The binder covered a mostly helical surface of a bacterial methyltransferase type 11 domain-containing protein, where several leucines and a cysteine lie among acidic and basic side chains and short loops.

Target sequence: MNGNHRSALIDTLDPDLWVQTHRATYNRMAADYTRRIDDYAASEEAERFVRMTATSPVHEPSILDAGCGPGRDACLLKLAGARITGLELSEAMLYEAQLLDNEQLCQGDVRQLPLRSDAFDGVWCFAVLGHLPPVSVPSVLAEFRRVVGNGWLYIVVREGTGVRRTAWEETLPRYFTDFTLTGLTQQLYGANFSIKERGVWSGPDSHHWLHVIAQGT

The starting design was a 92-residue minibinder: MESKSERVFRRLARRFLRRFPEFERGELMEAAEEIVRAIAEGDDVDIEKFMERIEELEEKISEENDPAQRYLRRALRLLLLILRYFRRRRRR

Co-folded model of the target and the binder:
Amino acid sequence: MNGNHRSALIDTLDPDLWVQTHRATYNRMAADYTRRIDDYAASEEAERFVRMTATSPVHEPSILDAGCGPGRDACLLKLAGARITGLELSEAMLYEAQLLDNEQLCQGDVRQLPLRSDAFDGVWCFAVLGHLPPVSVPSVLAEFRRVVGNGWLYIVVREGTGVRRTAWEETLPRYFTDFTLTGLTQQLYGANFSIKERGVWSGPDSHHWLHVIAQGT
Amino acid sequence: MESKSERVFRRLARRFLRRFPEFERGELMEAAEEIVRAIAEGDDVDIEKFMERIEELEEKISEENDPAQRYLRRALRLLLLILRYFRRRRRR
């Protein structure tokens, strides 16, 4: 358990207040965050996911980068051959993403996607779901299922239990939901996804990250 | 023959070039323009050499409050990401 955790009723916080706090924090930290992110984080995973979403060698799959931040993963997915829509709530993070090609950038909230049903062959949700209050997770997964139909979903989240309060540079508040593999798996089944792959990555600081590839059923 | 990935890469390089006149010119901006133009317009790209040149330029960026240097850092880091992607594909 992280020694910086405090006992709190953070999971009873108004979901809209939680989300708007994160929007405000990321609006203030966008440039600093962009300077610090790992340049190599997901290139092999992006290539594999694009291949899974394609129905033929000539198919250009349409993928939603849900919570795209500064657009690093969207760029990798595009280089791998996908057509990308990047969705992000933070205005300042969208500004950092503007260097992306002419593909679509959209401001929006993953809890209620401003996108049509069955619009995508895949949804890419890398390190995003943990930014949401636990009560919102079922509706987000239902929205992913709606926009992807029988297509593919990629999720990466931090392993753990409960919720955490922390801060960017000790001053800008952030709240996080951690997931167990079993809990995430059960929620995906409840949202009509079939699990195709799941596992745990270990980081150098003993942090574990869950990754799941699922398909709509 | 130019792949989809190469077309995306050249398009991004052209986008960066179009924005360079928005900023005051200096030695760093001129050196970066030379590299970015070679990527956008060149027929033959030495990935390792461009990565080395970009990394050397990035080390010289020191003023985070300078709009030109902020933009340049962002552009150079994205170009490095793309070049690393191409390098990995060649090794497979």

Nothing was measured in a lab, so every structure and effect described here is a computed prediction. Each round mutated the parent, meaning the best design so far. Mutated positions always belong to the binder, and the residues they touch to the target.

## Round 1: R15L

In binder helix 1, R15 hydrogen-bonded to target N102 and the backbone of Q98 and L100, and lay against D101. With R15L, computed binding went down. The variant could not be placed reliably, but a leucine side chain cannot donate hydrogen bonds, which probably explains the loss.

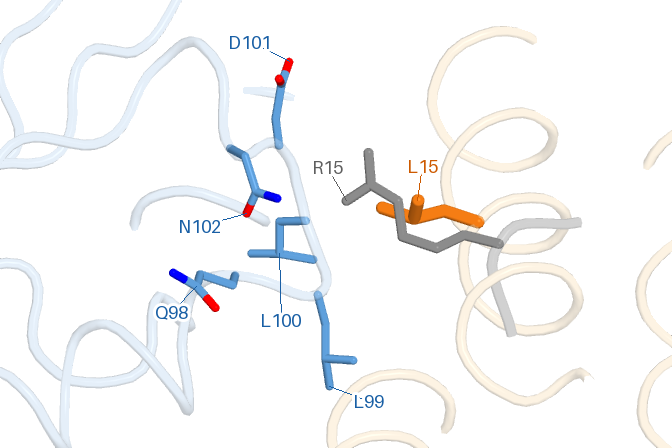
R15L near target Q98 to N102, with the old side chain gray, the new one orange and target residues blue. In every panel, a dashed line is a polar contact in that particular model; a bond that most other predictions lack is treated as absent in the text.

## Round 2: R70V/R77E/L81S

In helix 4, R70 and R77 only grazed target A31 and R35, respectively, while L81 rested on D39, R72 and L76. Computed binding fell steeply, leaving no dependable pose. Losing leucine's bulk or bringing glutamate near an acidic surface could each have contributed.

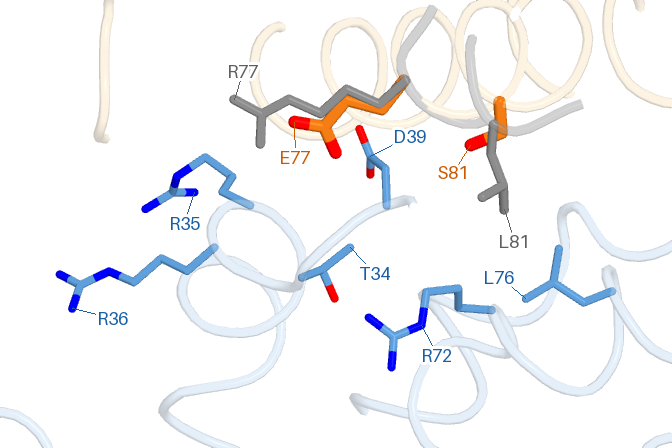
L81S and R77E laid onto the parent's pose, near target R35, D39, R72 and L76.

## Round 3: L12F/R15Q/R84G

L12 touched target L100, R15 held the stretch from Q98 to N102, and R84 in helix 4 formed a salt bridge with D39. The combination lowered computed binding, and its placement was uncertain. Removing both arginines plausibly cost polar contacts, though the larger F12 may also have mattered.

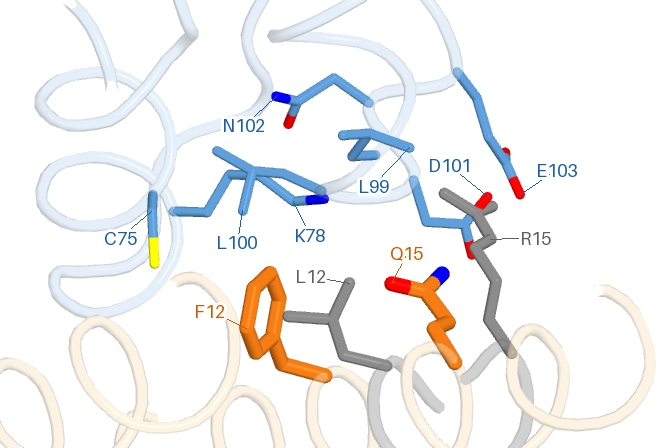
R15Q and L12F beside target L99 to E103.

## Round 4: V8Y/R74T/L78R/Y85F

V8 in helix 1 sat against target K78 and L79. In helix 4, R74 paired with E96, touched T34 and L99, and bonded to the backbone of P70 and E96. Binder L78 merely brushed C75, while Y85 lay on E47 and L79, hydrogen-bonding to the former and to the latter's backbone. Computed binding went up sharply, and this became the parent.

Y8 extended its packing to C75 and D101 and hydrogen-bonded to D101. R78 lay against C75, made a salt bridge with D38 and bonded to the P70 backbone. T74 settled on T34 and L100, and F85 on E47, L79 and A80. The longer side chains at 8 and 78 likely reached underused surface, but no single mutation can take the credit.

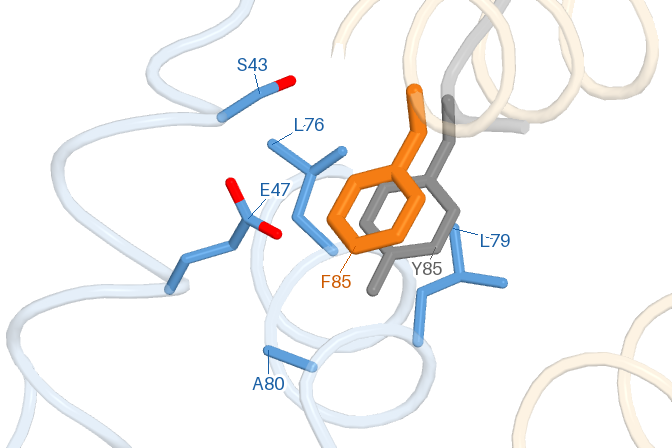
Y85F among target S43, E47, L76, L79 and A80.

## Round 5: R70M/A75G/L81A/R84N

In the new parent, R70 touched target A31, A75 skimmed L100, L81 covered D38 and L76, and R84 bonded to the D38 backbone. These helix 4 mutations sent computed binding far down. No trustworthy complex emerged, so lost leucine packing and a helix loosened by glycine are only candidate causes.

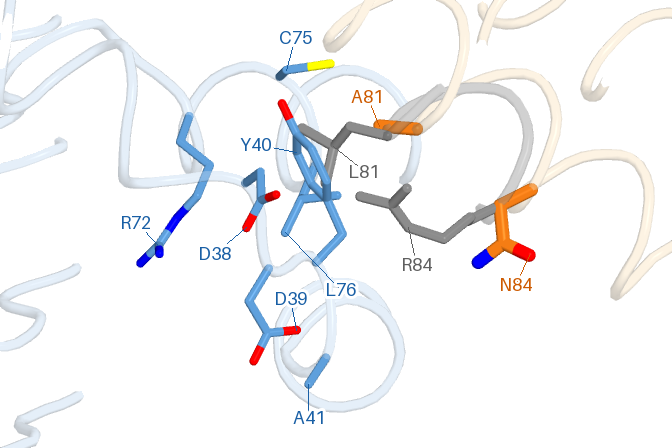
L81A and R84N near target D38, D39, R72 and L76.

## Round 6: E63D/Y71I/R77Y/R78W

Loop residue E63 had no lasting partner. In helix 4, Y71 touched target L99 and bonded to its backbone, R77 held D39 and the R35 backbone, and R78 engaged D38, C75 and P70. Computed binding dropped heavily.

D63 and I71 made no stable contact. Y77 and W78 both met I37, with the tryptophan also covering P70 to R72 and L100. Aromatic packing apparently could not replace the lost salt bridges and hydrogen bonds.

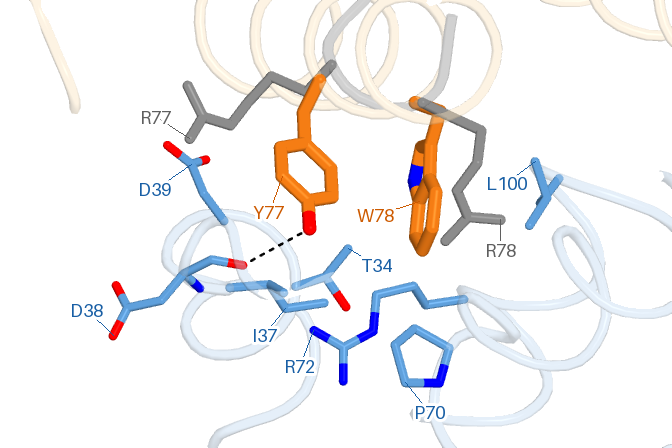
R78W and R77Y near target I37, D38, D39 and P70.

## Round 7: R73Y

R73, in helix 4, made only glancing contact with target R35. Tyrosine brought a large fall in computed binding and an unresolved pose. So slight a contact does not explain the result.

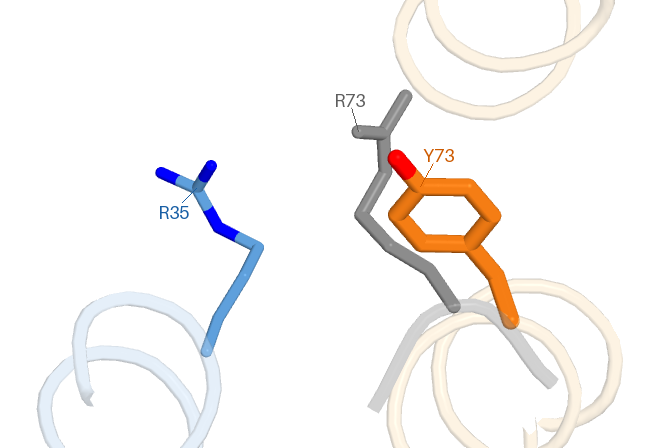
R73Y beside target R35.

## Round 8: R70E/R77L/F85W/R89F

Along helix 4, R70 met target A31, R77 held R35 and D39, F85 covered E47, L79 and A80, and R89 paired with E47. Computed binding went far down, with no reliable pose. Shedding so much positive charge probably suited this partly acidic face poorly, and tryptophan may have been too large.

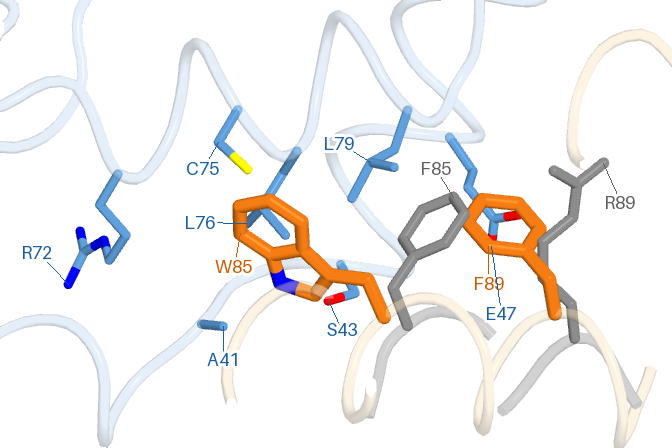
F85W and R89F laid onto the parent's pose, near target S43, E47, L76 and L79.

## Round 9: I82L

I82 in helix 4 nestled against target C75 and L79. Switching to its isomer cut computed binding sharply. L82 touched the same residues, while binder R78 lost its packing on D38 and met R72. Side-chain shape may matter closely here, although these shifts hardly account for so large a drop.

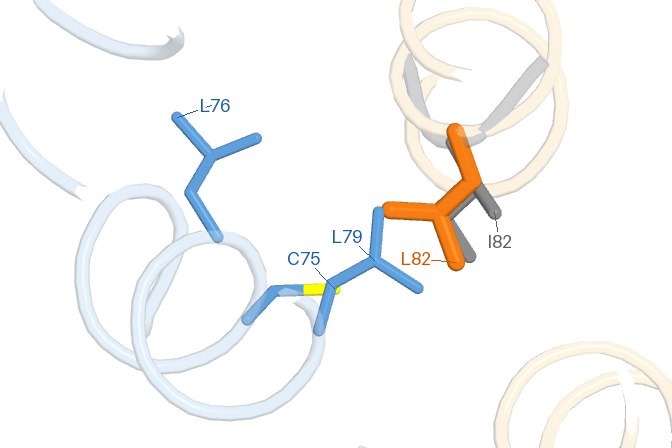
I82L against target C75, L76 and L79.

## Round 10: L81I

The neighbouring L81 lay on target D38 and L76. With isoleucine, computed binding fell a long way. I81 kept L76 but traded D38 for R72, and binder R77 lost its salt bridge to D39. Branching closer to the backbone may have disturbed the seating of the helix.

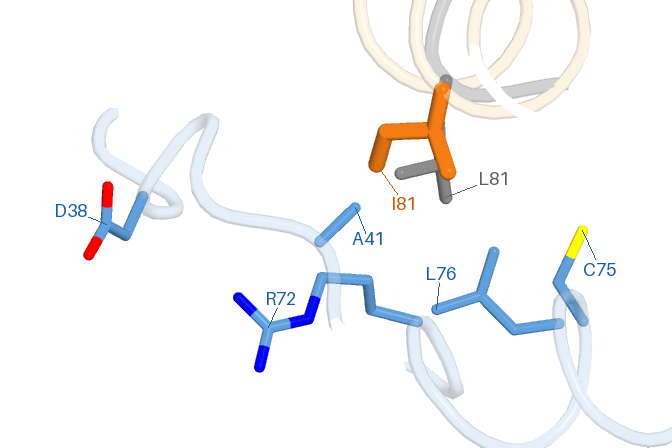
L81I among target D38, A41, R72, C75 and L76.

## Round 11: E63Y/A75Q/R77Y/F85Y

E63 lacked a steady contact, A75 scarcely reached target L100, R77 held R35 and D39, and F85 rested on E47, L79 and A80. Computed binding declined steeply, and the binder's position was unclear. Losing the D39 salt bridge is a plausible cause, but the other mutations confound it.

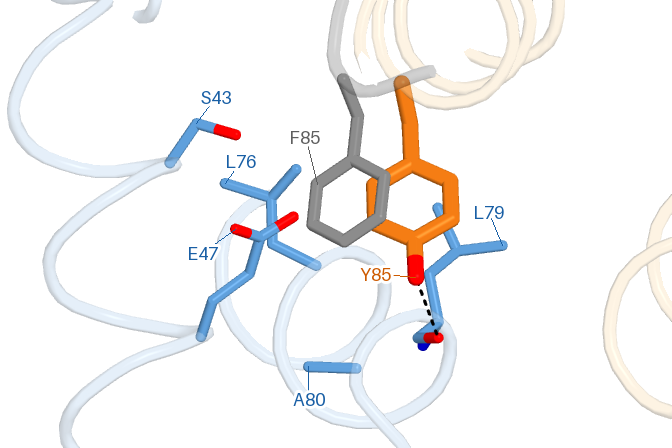
F85Y near target E47, L79 and A80.

## Round 12: R89Y

Near the end of helix 4, R89 formed a salt bridge with target E47. Computed binding was much lower with tyrosine. Y89 still touched E47 but could not pair with its charge, likely the important loss. Binder K4 also lost its salt bridge to E60.

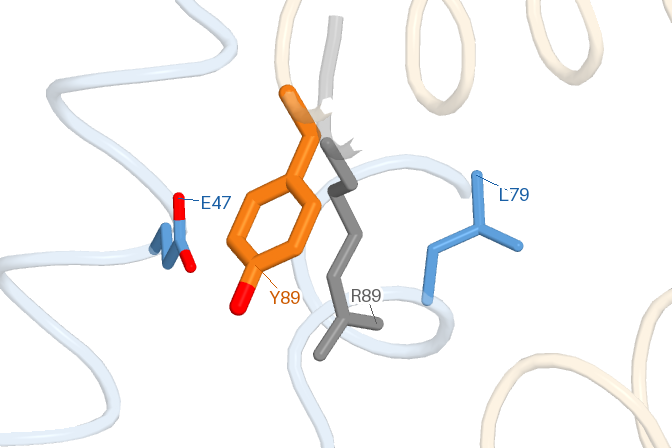
R89Y beside target E47 and L79.

## Round 13: R88K

R88 in helix 4 leaned on target S43 and E44. Lysine left computed binding about level, and the parent was retained. K88 kept the E44 contact, suggesting that either long, positive side chain serves here.

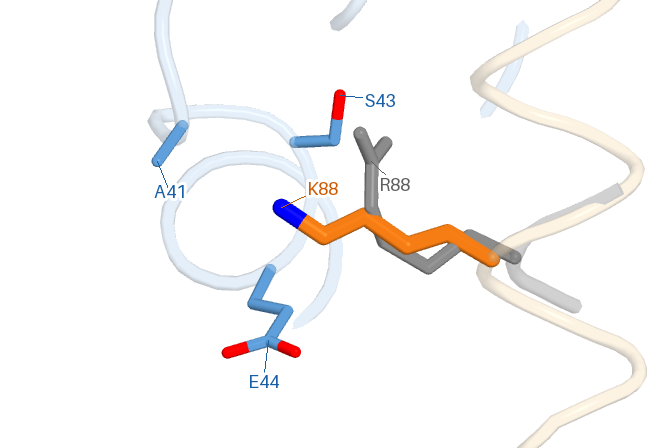
R88K near target A41, S43 and E44.

## Round 14: R78T

Binder R78 paired with target D38, lay on C75 and bonded to the P70 backbone. Threonine took computed binding down. T78 touched only L100, and binder Y8 lost its hydrogen bond to D101. This single mutation suggests that arginine's reach and charge supplied part of the gain in round 4.

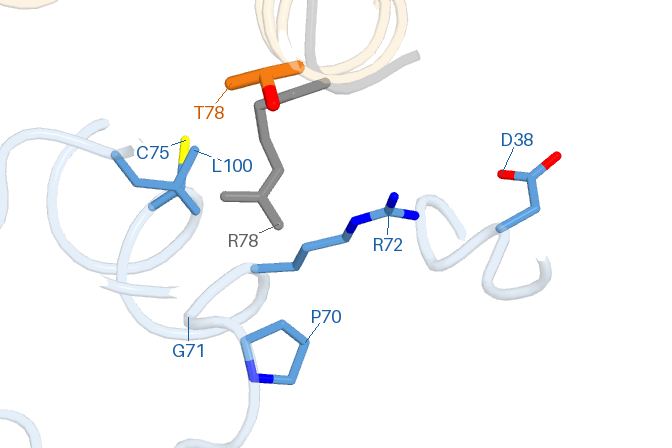
R78T among target D38, P70, C75 and L100.

## Round 15: I82P

Proline replaced I82, which sat on target C75 and L79. Computed binding plunged, and no credible pose remained. Proline lacks the backbone hydrogen needed within a helix, so it probably distorted helix 4 at the interface.

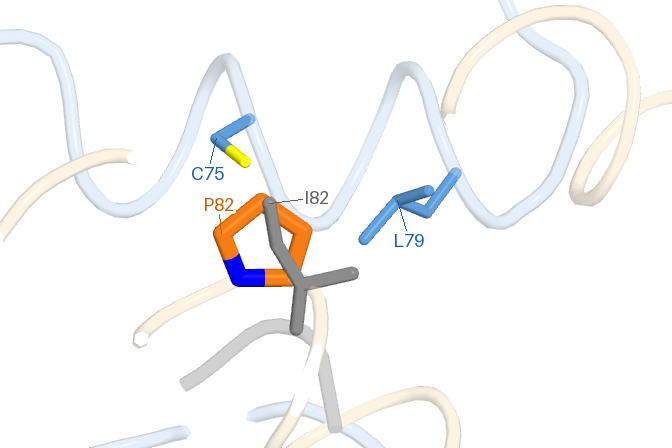
I82P beside target C75 and L79.

## Round 16: R15Y

In this parent, R15 hydrogen-bonded to the backbone of target Q98 and L99. Computed binding went down greatly. Y15 kept the bond to Q98 and lay on L99 and L100, while binder Y8 lost packing against C75 and D101. As with leucine and glutamine earlier, the replacement seemingly could not match arginine's long, flexible reach to backbone carbonyls.

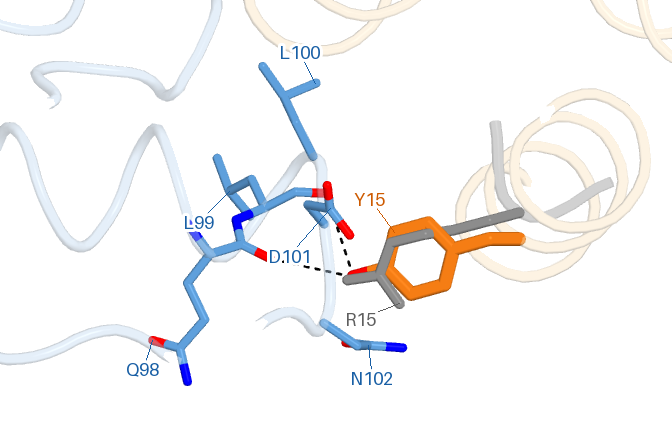
R15Y beside target Q98 to N102.

## Round 17: R70H

Early in helix 4, R70 rested on target A31. Histidine raised computed binding, and the variant became the parent. H70 kept A31 and added packing and hydrogen bonds with R35 and E96, while binder R78 gained a bond to the G71 backbone. A ring that can both donate and accept hydrogen bonds probably suits a site between an arginine and a glutamate.

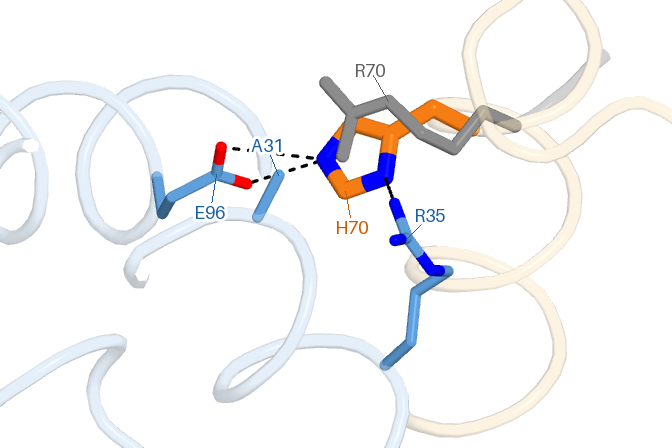
R70H among target A31, R35 and E96.

## Round 18: F16Y/E33I/T74V

F16 in helix 1 touched target L100, E33 in helix 2 had no consistent contact, and T74 sat on T34, R35 and L100. Computed binding went up, and all three mutations were kept.

Y16 added a hydrogen bond to the L100 backbone, V74 preserved threonine's contacts, and I33 found no steady partner. The new bond or the more hydrophobic valine may have helped, but their effects were not separated.

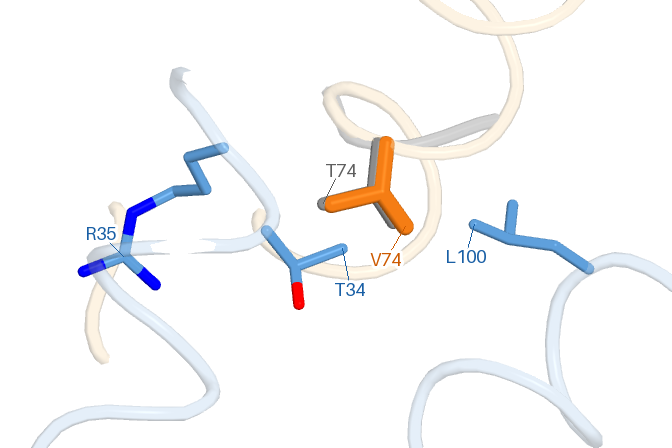
T74V against target T34, R35 and L100.

## The resulting design

The best design carried V8Y/F16Y/E33I/R70H/R74V/L78R/Y85F. Its computed binding was far above the start's, and its interface was predicted with confidence.

Final sequence: MESKSERYFRRLARRYLRRFPEFERGELMEAAIEIVRAIAEGDDVDIEKFMERIEELEEKISEENDPAQHYLRVALRRLLLILRFFRRRRRR

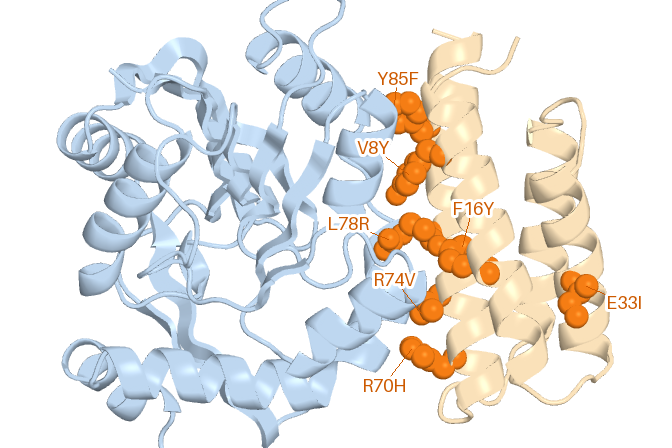
The final complex, with the target pale blue, the binder pale orange and side chains that differ from the start as orange spheres.

## What this target wants

The predictions favor a closely fitted hydrophobic centre on helix 4, with binder L81, I82 and F85 covering target C75, L76 and L79. Around it they favor arginines facing acids: R78 to target D38, R89 to E47 and probably R77 to D39, though R77 was never mutated alone. Histidine suits position 70, a small side chain fits at 74 alongside R78, and position 88 accepts arginine or lysine.

On helix 1, they favor hydrogen-bond donors facing target Q98 to D101: arginine at 15 and, less certainly, tyrosines at 8 and 16. They argue against swapping leucine and isoleucine at 81 or 82, putting proline within helix 4, and exchanging the arginines at 15, 73, 78 or 89 for uncharged side chains.